User: The target is cyclic pyranopterin monophosphate synthase from Poaceae.

Target sequence: MVDVSPKEDSKRVAIASCRVLLGQKVFNLVASNEIAKGDVLTVAKIAGITGAKQTSNLIPLCHNINLSHFRVDLILNEEDSSVVIEGEATTSGKTGVEMESMTAVAIAGLTVYDMCKAASKDICITDVCLQHKSGGKSGSWSRN

Starting minibinder: QEFPDYGGKAADIIDAVRESALIKAARRAYKEGKISLEDLVERFREHLRSLLYMVADLSEEQVEAVVDRGVEILLAEQ

In silico complex, binder last:
């Protein structure tokens, strides 16, 4: 296990994604902003950003990291009636931010579920995956 | 738990509301001359206030302070 204390700060980026399968009925309600609890995509974006910032409080072995930038995008995919969630974390530091991006999309996905659960219990959060990382000595990595 | 006046959480919520589909549509309508600046600001206030009541455990005074800050940011970007 690498001791990070002698490492120099560098720009580190990580991008994660997940997919929330809504089903046609719930998809239409989200797309038309008709879910009773409110603006699903905006609330889930806020939750994802909070999740990224709270990662060290949730994942026991993660260090506290100051993020210089964080992006959560939620994109409706009509083809499979899903919300595709992408989270990008950026820092200047000694450790990578893949756990921050992963936590963000997971928490955003749970928030989509929570806001829509009155309309369907069949909603499924799936494909929580790291998609890209860069920075550090090992260089960059991208999924397919 | 508590949504402080420190800016970090308030700034994130303000940015998320500015990026929402509802506010993007209202900004486009304003730029196209279909609604007034006053209408755009009111739609932004209403949506931001609604989200703050939903996602933050803030007093009415705290909510209005964050709403006022959000309007300042919105207006600075015209």
């Amino acid at each position: 296990m690498v001791d990070v204390s002698p490492k120099e700060d560098s720009k580190r980026v990580a991008i994660a994604s997940c997919r929330v399968l809504l089903g046609q009925k719930v998809f239409n309600l989200v797309a038309s902003n008709e879910i009773a609890k409110g603006d699903v995509l905006t609330v889930a974006k806020i939750a994802g950003i909070t999740g990224a910032k709270q990662t060290s409080n949730l994942i026991p072995l993660c260090h506290n990291i100051n993020l210089s930038h964080f992006r959560v995008d939620l994109i409706l995919n009509e083809e499979d009636s899903s919300v595709v969630i992408e989270g990008e974390a950026t820092t200047s530091g000694k450790t990578g931010v893949e756990m921050e991006s992963m936590t963000a999309v997971a928490i955003a996905g749970l928030t989509v579920y929570d806001m829509c659960k009155a309309a369907s219990k069949d909603i499924c959060i799936t494909d929580v995956c790291l998609q890209h990382k860069s920075g550090g000595k090992s260089g960059s990595w991208s999924r397919n | 738990q508590e949504f402080p006046d420190y800016g970090g959480k308030a700034a994130d919520i303000i940015d998320a509301v500015r990026e929402s589909a509802l506010i993007k549509a209202a900004r486009r309508a304003y730029k196209e001359g279909k609604i007034s600046l006053e209408d755009l600001v009111e739609r932004f206030r209403e949506h931001l206030r609604s989200l703050l009541y939903m996602v933050a455990d803030l007093s009415e005074e705290q909510v209005e302070a964050v709403v006022d800050r959000g309007v300042e940011i919105l207006l600075a970007e015209q």

Reply: All structures here are predicted, and every verdict on binding is computed from their interfaces rather than measured.

User: What does A16->L do to the binder?

Reply: Computed binding goes down sharply. A16, in the binder's first helix, rests against the target's K45 and I46, and with leucine there is no reliable bound pose. Alanine's methyl group probably fits a gap too tight for a longer, branched side chain. The starting design stays the baseline.

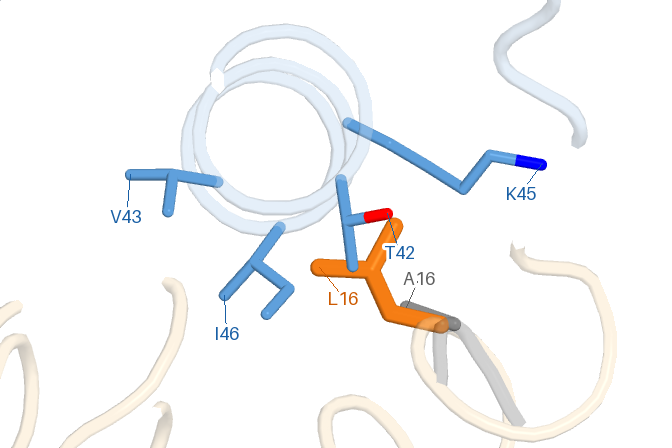
A16->L overlaid on the earlier pose near target T42, V43, K45 and I46, with the old side chain gray, the new one orange and target residues blue. Here and below, any dashes link polar atoms that lie close in one sampled model; the discussion ignores those that don't recur across predictions.

User: What about L22->E + V66->L?

Reply: The pair underperforms in silico. Binder L22, in helix 2, only grazes target N33, and glutamate makes no lasting contact. Position 66, in helix 4, stays off the interface. Elsewhere, binder E19 gains a salt bridge to target K45, while binder L51 comes away from target V43. The harm may be indirect, and neither edit can be singled out.

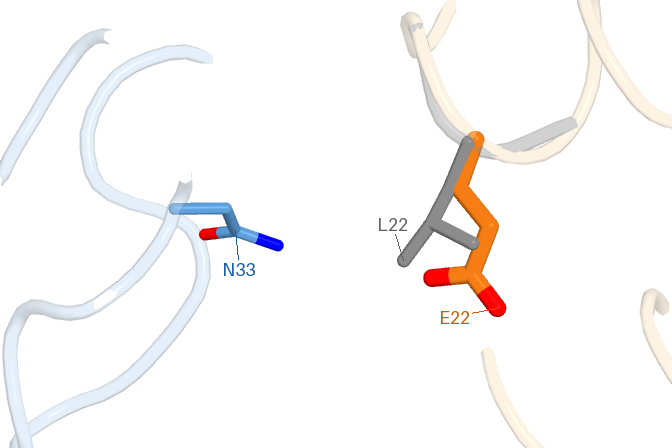
L22->E beside target N33.

User: How does I13->L + S20->P fare?

Reply: It is expected to be a much weaker binder. In the baseline, I13 in helix 1 lies against target I46, and S20, in the following loop, meets target T42. The variant has no dependable pose. Leucine changes the shape of a hydrophobic contact, and proline restricts the backbone and removes its amide hydrogen, so either could be responsible.

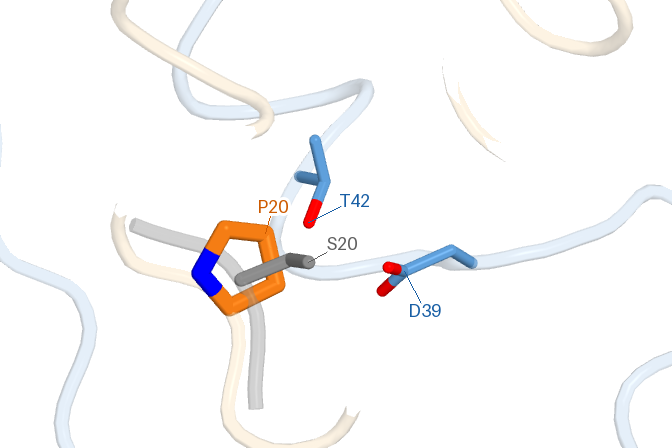
S20->P overlaid on the earlier pose near target D39 and T42.

User: And K24->R + H47->Y?

Reply: Together they are predicted to be very harmful. Binder position 24, in helix 2, makes no regular target contact with either side chain. H47, in helix 3, both hydrogen-bonds to target D39 and packs against it, whereas tyrosine keeps only the bond. Again the binder gains the bridge from E19 to target K45 and loses L51's contact with target V43. Suspicion falls on the tyrosine, though this round cannot separate the edits.

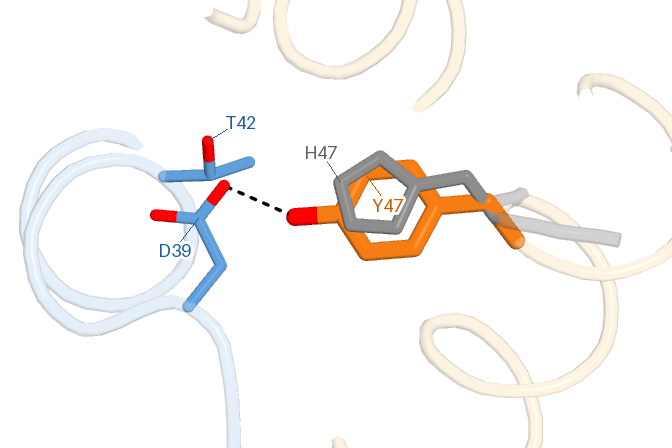
H47->Y near target D39 and T42.

User: What happens with S20->Q?

Reply: Computed binding falls steeply. Serine's contact with target T42 gives way to a complex that cannot be placed with confidence. Glutamine is also polar but considerably longer, which suggests that this binder loop has little room to spare.

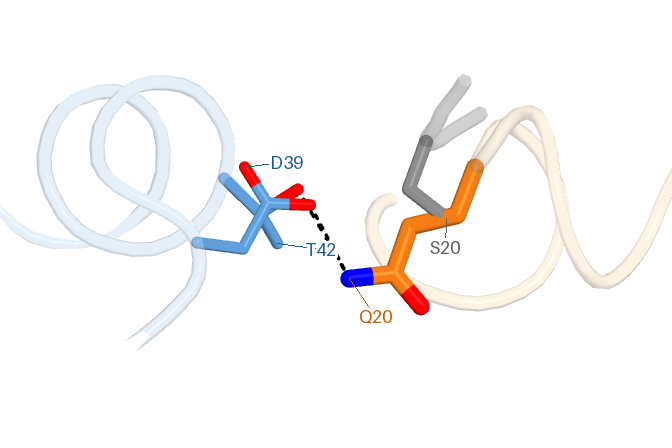
S20->Q near target D39 and T42.

User: How about G8->M + S20->A?

Reply: This combination is predicted to be harmless, with no real gain, so the baseline stands. G8, in a binder loop, just brushes target K53, while methionine reaches the hydrophobic target residue I46. A20 lightly touches target D39 and T42, and binder D12 loses its packing with target I49. Gains and losses may cancel. Tolerance of alanine, at least in this pair, suggests that small size matters more at 20 than a hydroxyl.

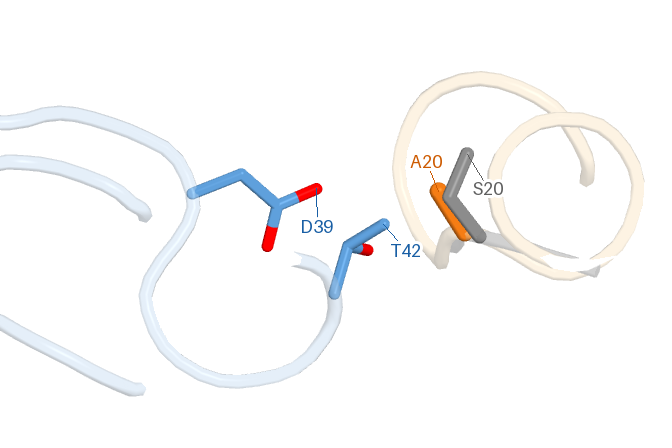
S20->A near target D39 and T42.

User: What does H47->Y do alone?

Reply: It underperforms badly in silico, so tyrosine needs no help from K24->R to do damage. Y47 retains both the hydrogen bond and the packing with target D39. As before, binder E19 pairs with target K45 and binder L51 leaves target V43. The larger ring may shift how helix 3 sits, at a cost the added salt bridge does not repay.

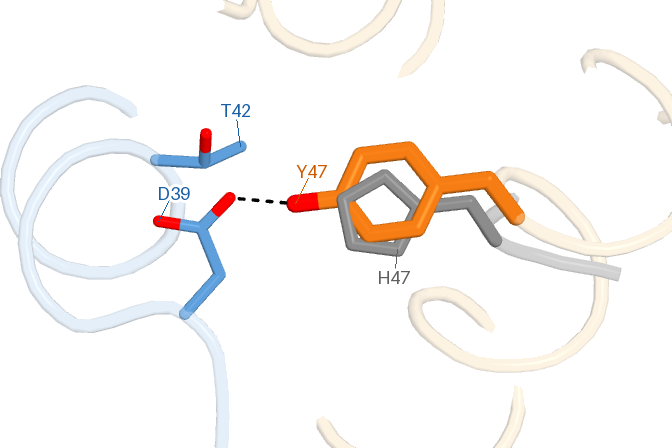
The single edit H47->Y near target D39 and T42.

User: What is the effect of M54->N?

Reply: The variant is expected to be a weaker binder. M54, in binder helix 3, lies against target V43, while asparagine only skims target K37. The shorter, polar side chain appears to give up a hydrophobic contact without forming a useful bond in exchange.

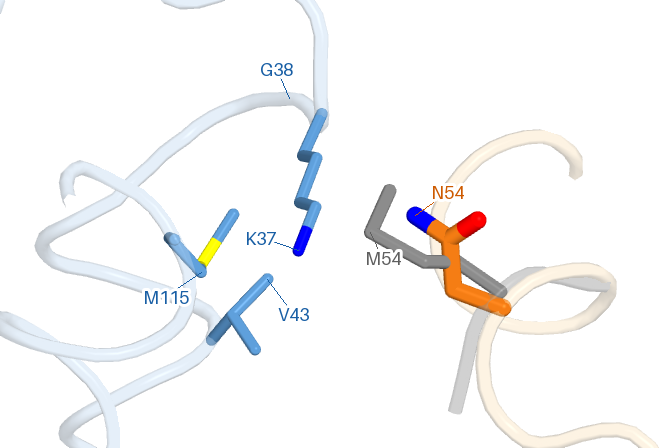
M54->N among target K37, G38, V43 and M115.

User: And K9->L + M54->Q?

Reply: Computed binding goes up, and this becomes the baseline. Binder K9, in helix 1, has no settled target contact, and leucine there lightly touches target T50. Q54 trades methionine's packing on target V43 for a hydrogen bond to the backbone of target K37. Glutamine is one methylene longer than asparagine, which plausibly lets its amide reach that loop. Leucine also removes a positive charge near a helix bearing target K53, so either edit, or both, could supply the gain.

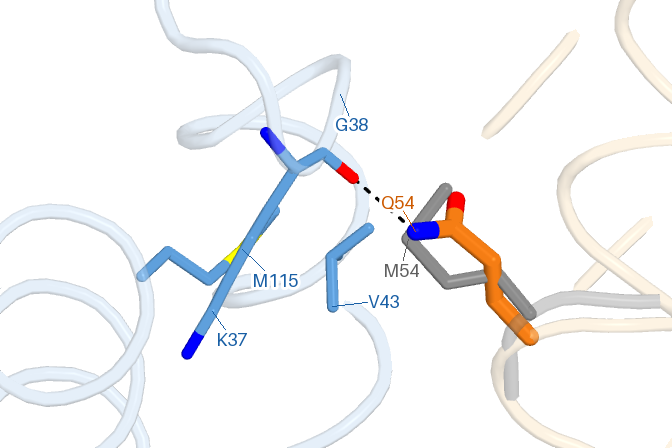
M54->Q among target K37, G38, V43 and M115.

User: What does K24->Q change?

Reply: It performs about level with the baseline in silico and is not kept. Neither lysine nor glutamine at this binder position engages the target consistently, so the charge seems to matter little.

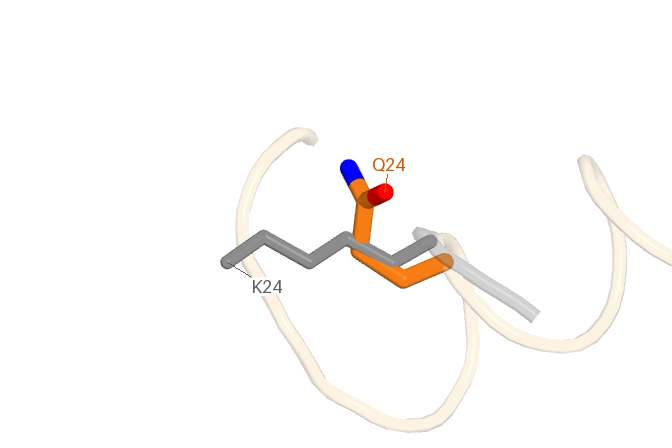
K24->Q, with no target residue near enough to show.

User: How does E19->W + Q54->W turn out?

Reply: It is expected to bind far more weakly. In the current baseline, E19 in helix 1 forms a salt bridge with target K45, and tryptophan there finds no stable partner. W54 leans on target V43 but loses the bond to the target's K37 backbone, and neighboring binder V55 loses its own contact with V43. Swapping polar links for bulky rings looks like a poor trade, though the blame cannot be divided.

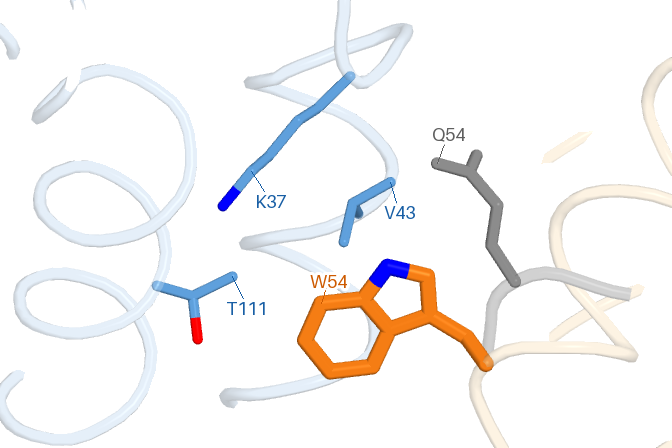
Q54->W near target K37, V43 and T111.

User: What about L51->I?

Reply: It outperforms the baseline in silico and replaces it. L51, in binder helix 3, packs against target T42 and V43, while isoleucine makes only light contact with those two and with target D39 and I46. The contacts alone do not explain the gain. Isoleucine is equally hydrophobic but branches nearer the backbone, which may let the surrounding residues settle better.

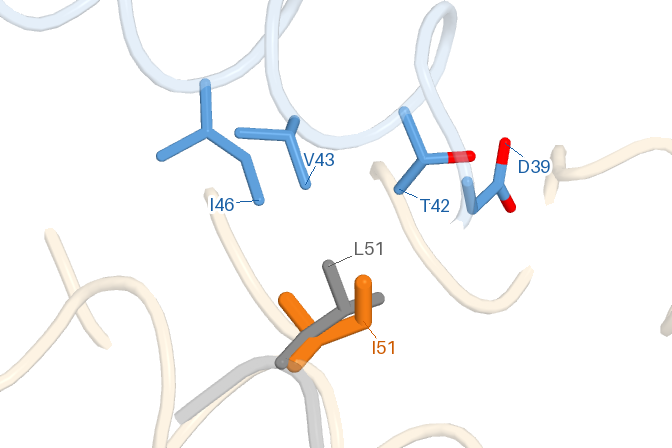
L51->I facing target D39, T42, V43 and I46.

User: And D12->E + A16->W?

Reply: These edits are predicted to be severely harmful. Binder D12, in helix 1, packs against target I49 and forms a salt bridge with target K53, while A16 sits against target K45 and I46. The variant yields no trustworthy pose. Since leucine alone is poorly tolerated at 16, crowding by tryptophan is a likely cause. Glutamate keeps the charge with extra length, but its own effect is unknown.

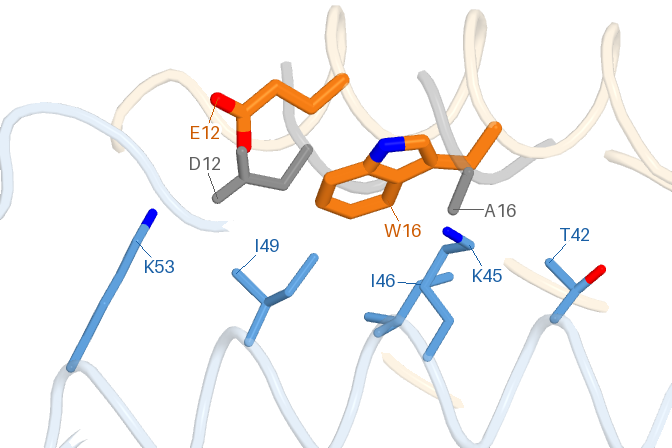
D12->E and A16->W near target T42, K45, I46, I49 and K53.

User: What comes of Q54->R + V55->G?

Reply: Computed binding drops a long way. Arginine lies against target V43 and M115 instead of bonding to the target's K37 backbone. Binder V55, also in helix 3, packs on target I46 in this baseline, and glycine loses that contact. Glycine also tends to destabilize helices, so both packing and fold may suffer, alongside any cost from arginine.

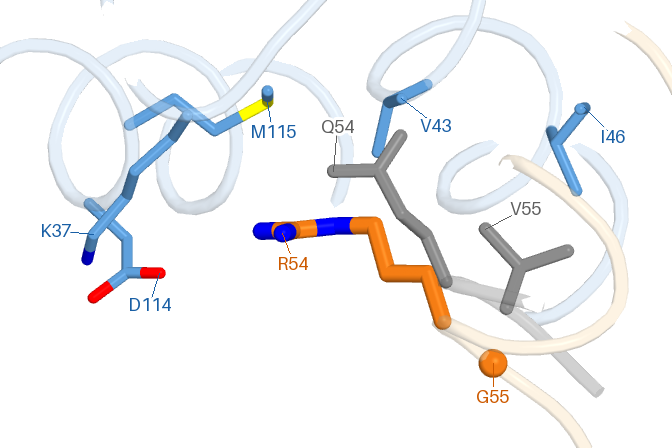
Q54->R and V55->G near target K37, V43, I46, D114 and M115.

User: What does Q54->R do by itself?

Reply: It underperforms in silico, though less than the pair, suggesting that V55->G adds harm. R54 keeps the backbone hydrogen bond to target K37 and also packs against that residue. Binder I51 gains packing on target T42, while binder G7 loses a backbone hydrogen bond to target K53. Keeping the K37 bond is evidently not enough: arginine's bulk, or its positive charge beside a lysine, may be unfavorable.

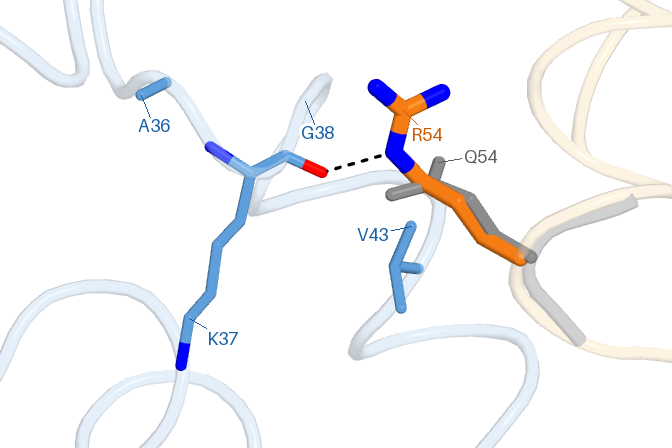
Q54->R near target A36, K37, G38 and V43.

User: How does Q62->E fare?

Reply: It is predicted to be neutral, and the baseline is unchanged. Position 62, in binder helix 4, has no persistent target contact either way. The bond from binder G7 to target K53 disappears here too, so its loss alone probably does not explain the previous round.

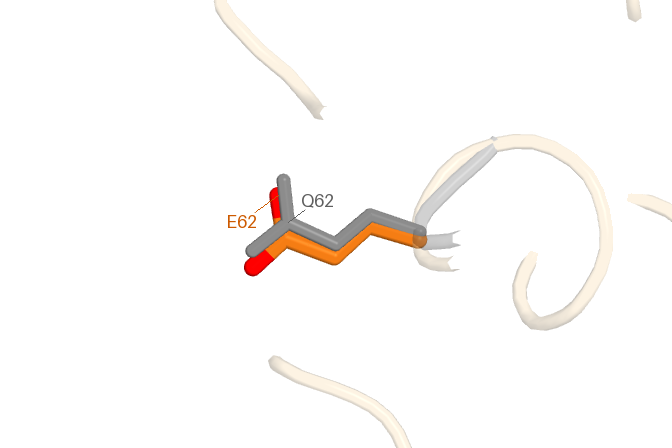
Q62->E, with no target residue within drawing range.

User: Which design is best overall, and what does this target want?

Reply: The best carries K9->L + L51->I + M54->Q. It has a confidently modelled interface and is expected to be a much stronger binder than the start.

Final sequence: QEFPDYGGLAADIIDAVRESALIKAARRAYKEGKISLEDLVERFREHLRSILYQVADLSEEQVEAVVDRGVEILLAEQ

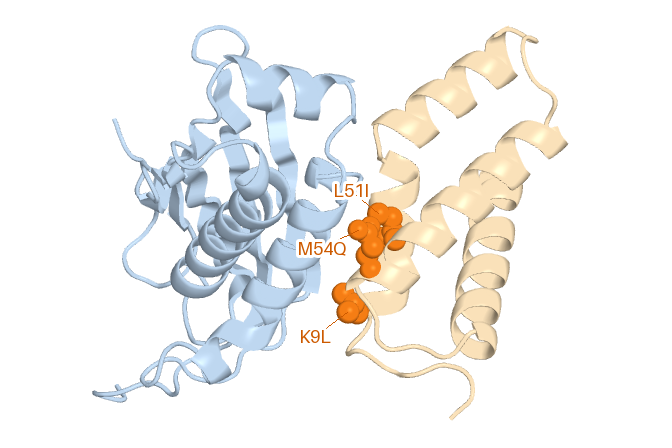
The final complex, with the target pale blue, the binder pale orange and the side chains changed from the start as orange spheres.

The predictions favor a close hydrophobic fit around target I46, supplied by binder I13, A16 and V55, with isoleucine preferred over leucine at binder position 51. Polar contacts flank this patch. At one end, binder D12 packs on target I49 and pairs with target K53, which also bonds to the binder's G7 backbone. At the other, binder H47 bonds to target D39, and the neutral amide of Q54 reaches the target's K37 backbone, an edit whose benefit is seen only together with L9.

The predictions also favor small side chains at binder positions 16 and 20, and they disfavor tyrosine at 47 and asparagine or arginine at 54. Proline at 20, tryptophan at 19 or 54 and glycine at 55 are suspect, although each appears only in a paired edit. Away from the interface, binder positions 24 and 62 tolerate a polar swap without a computed gain.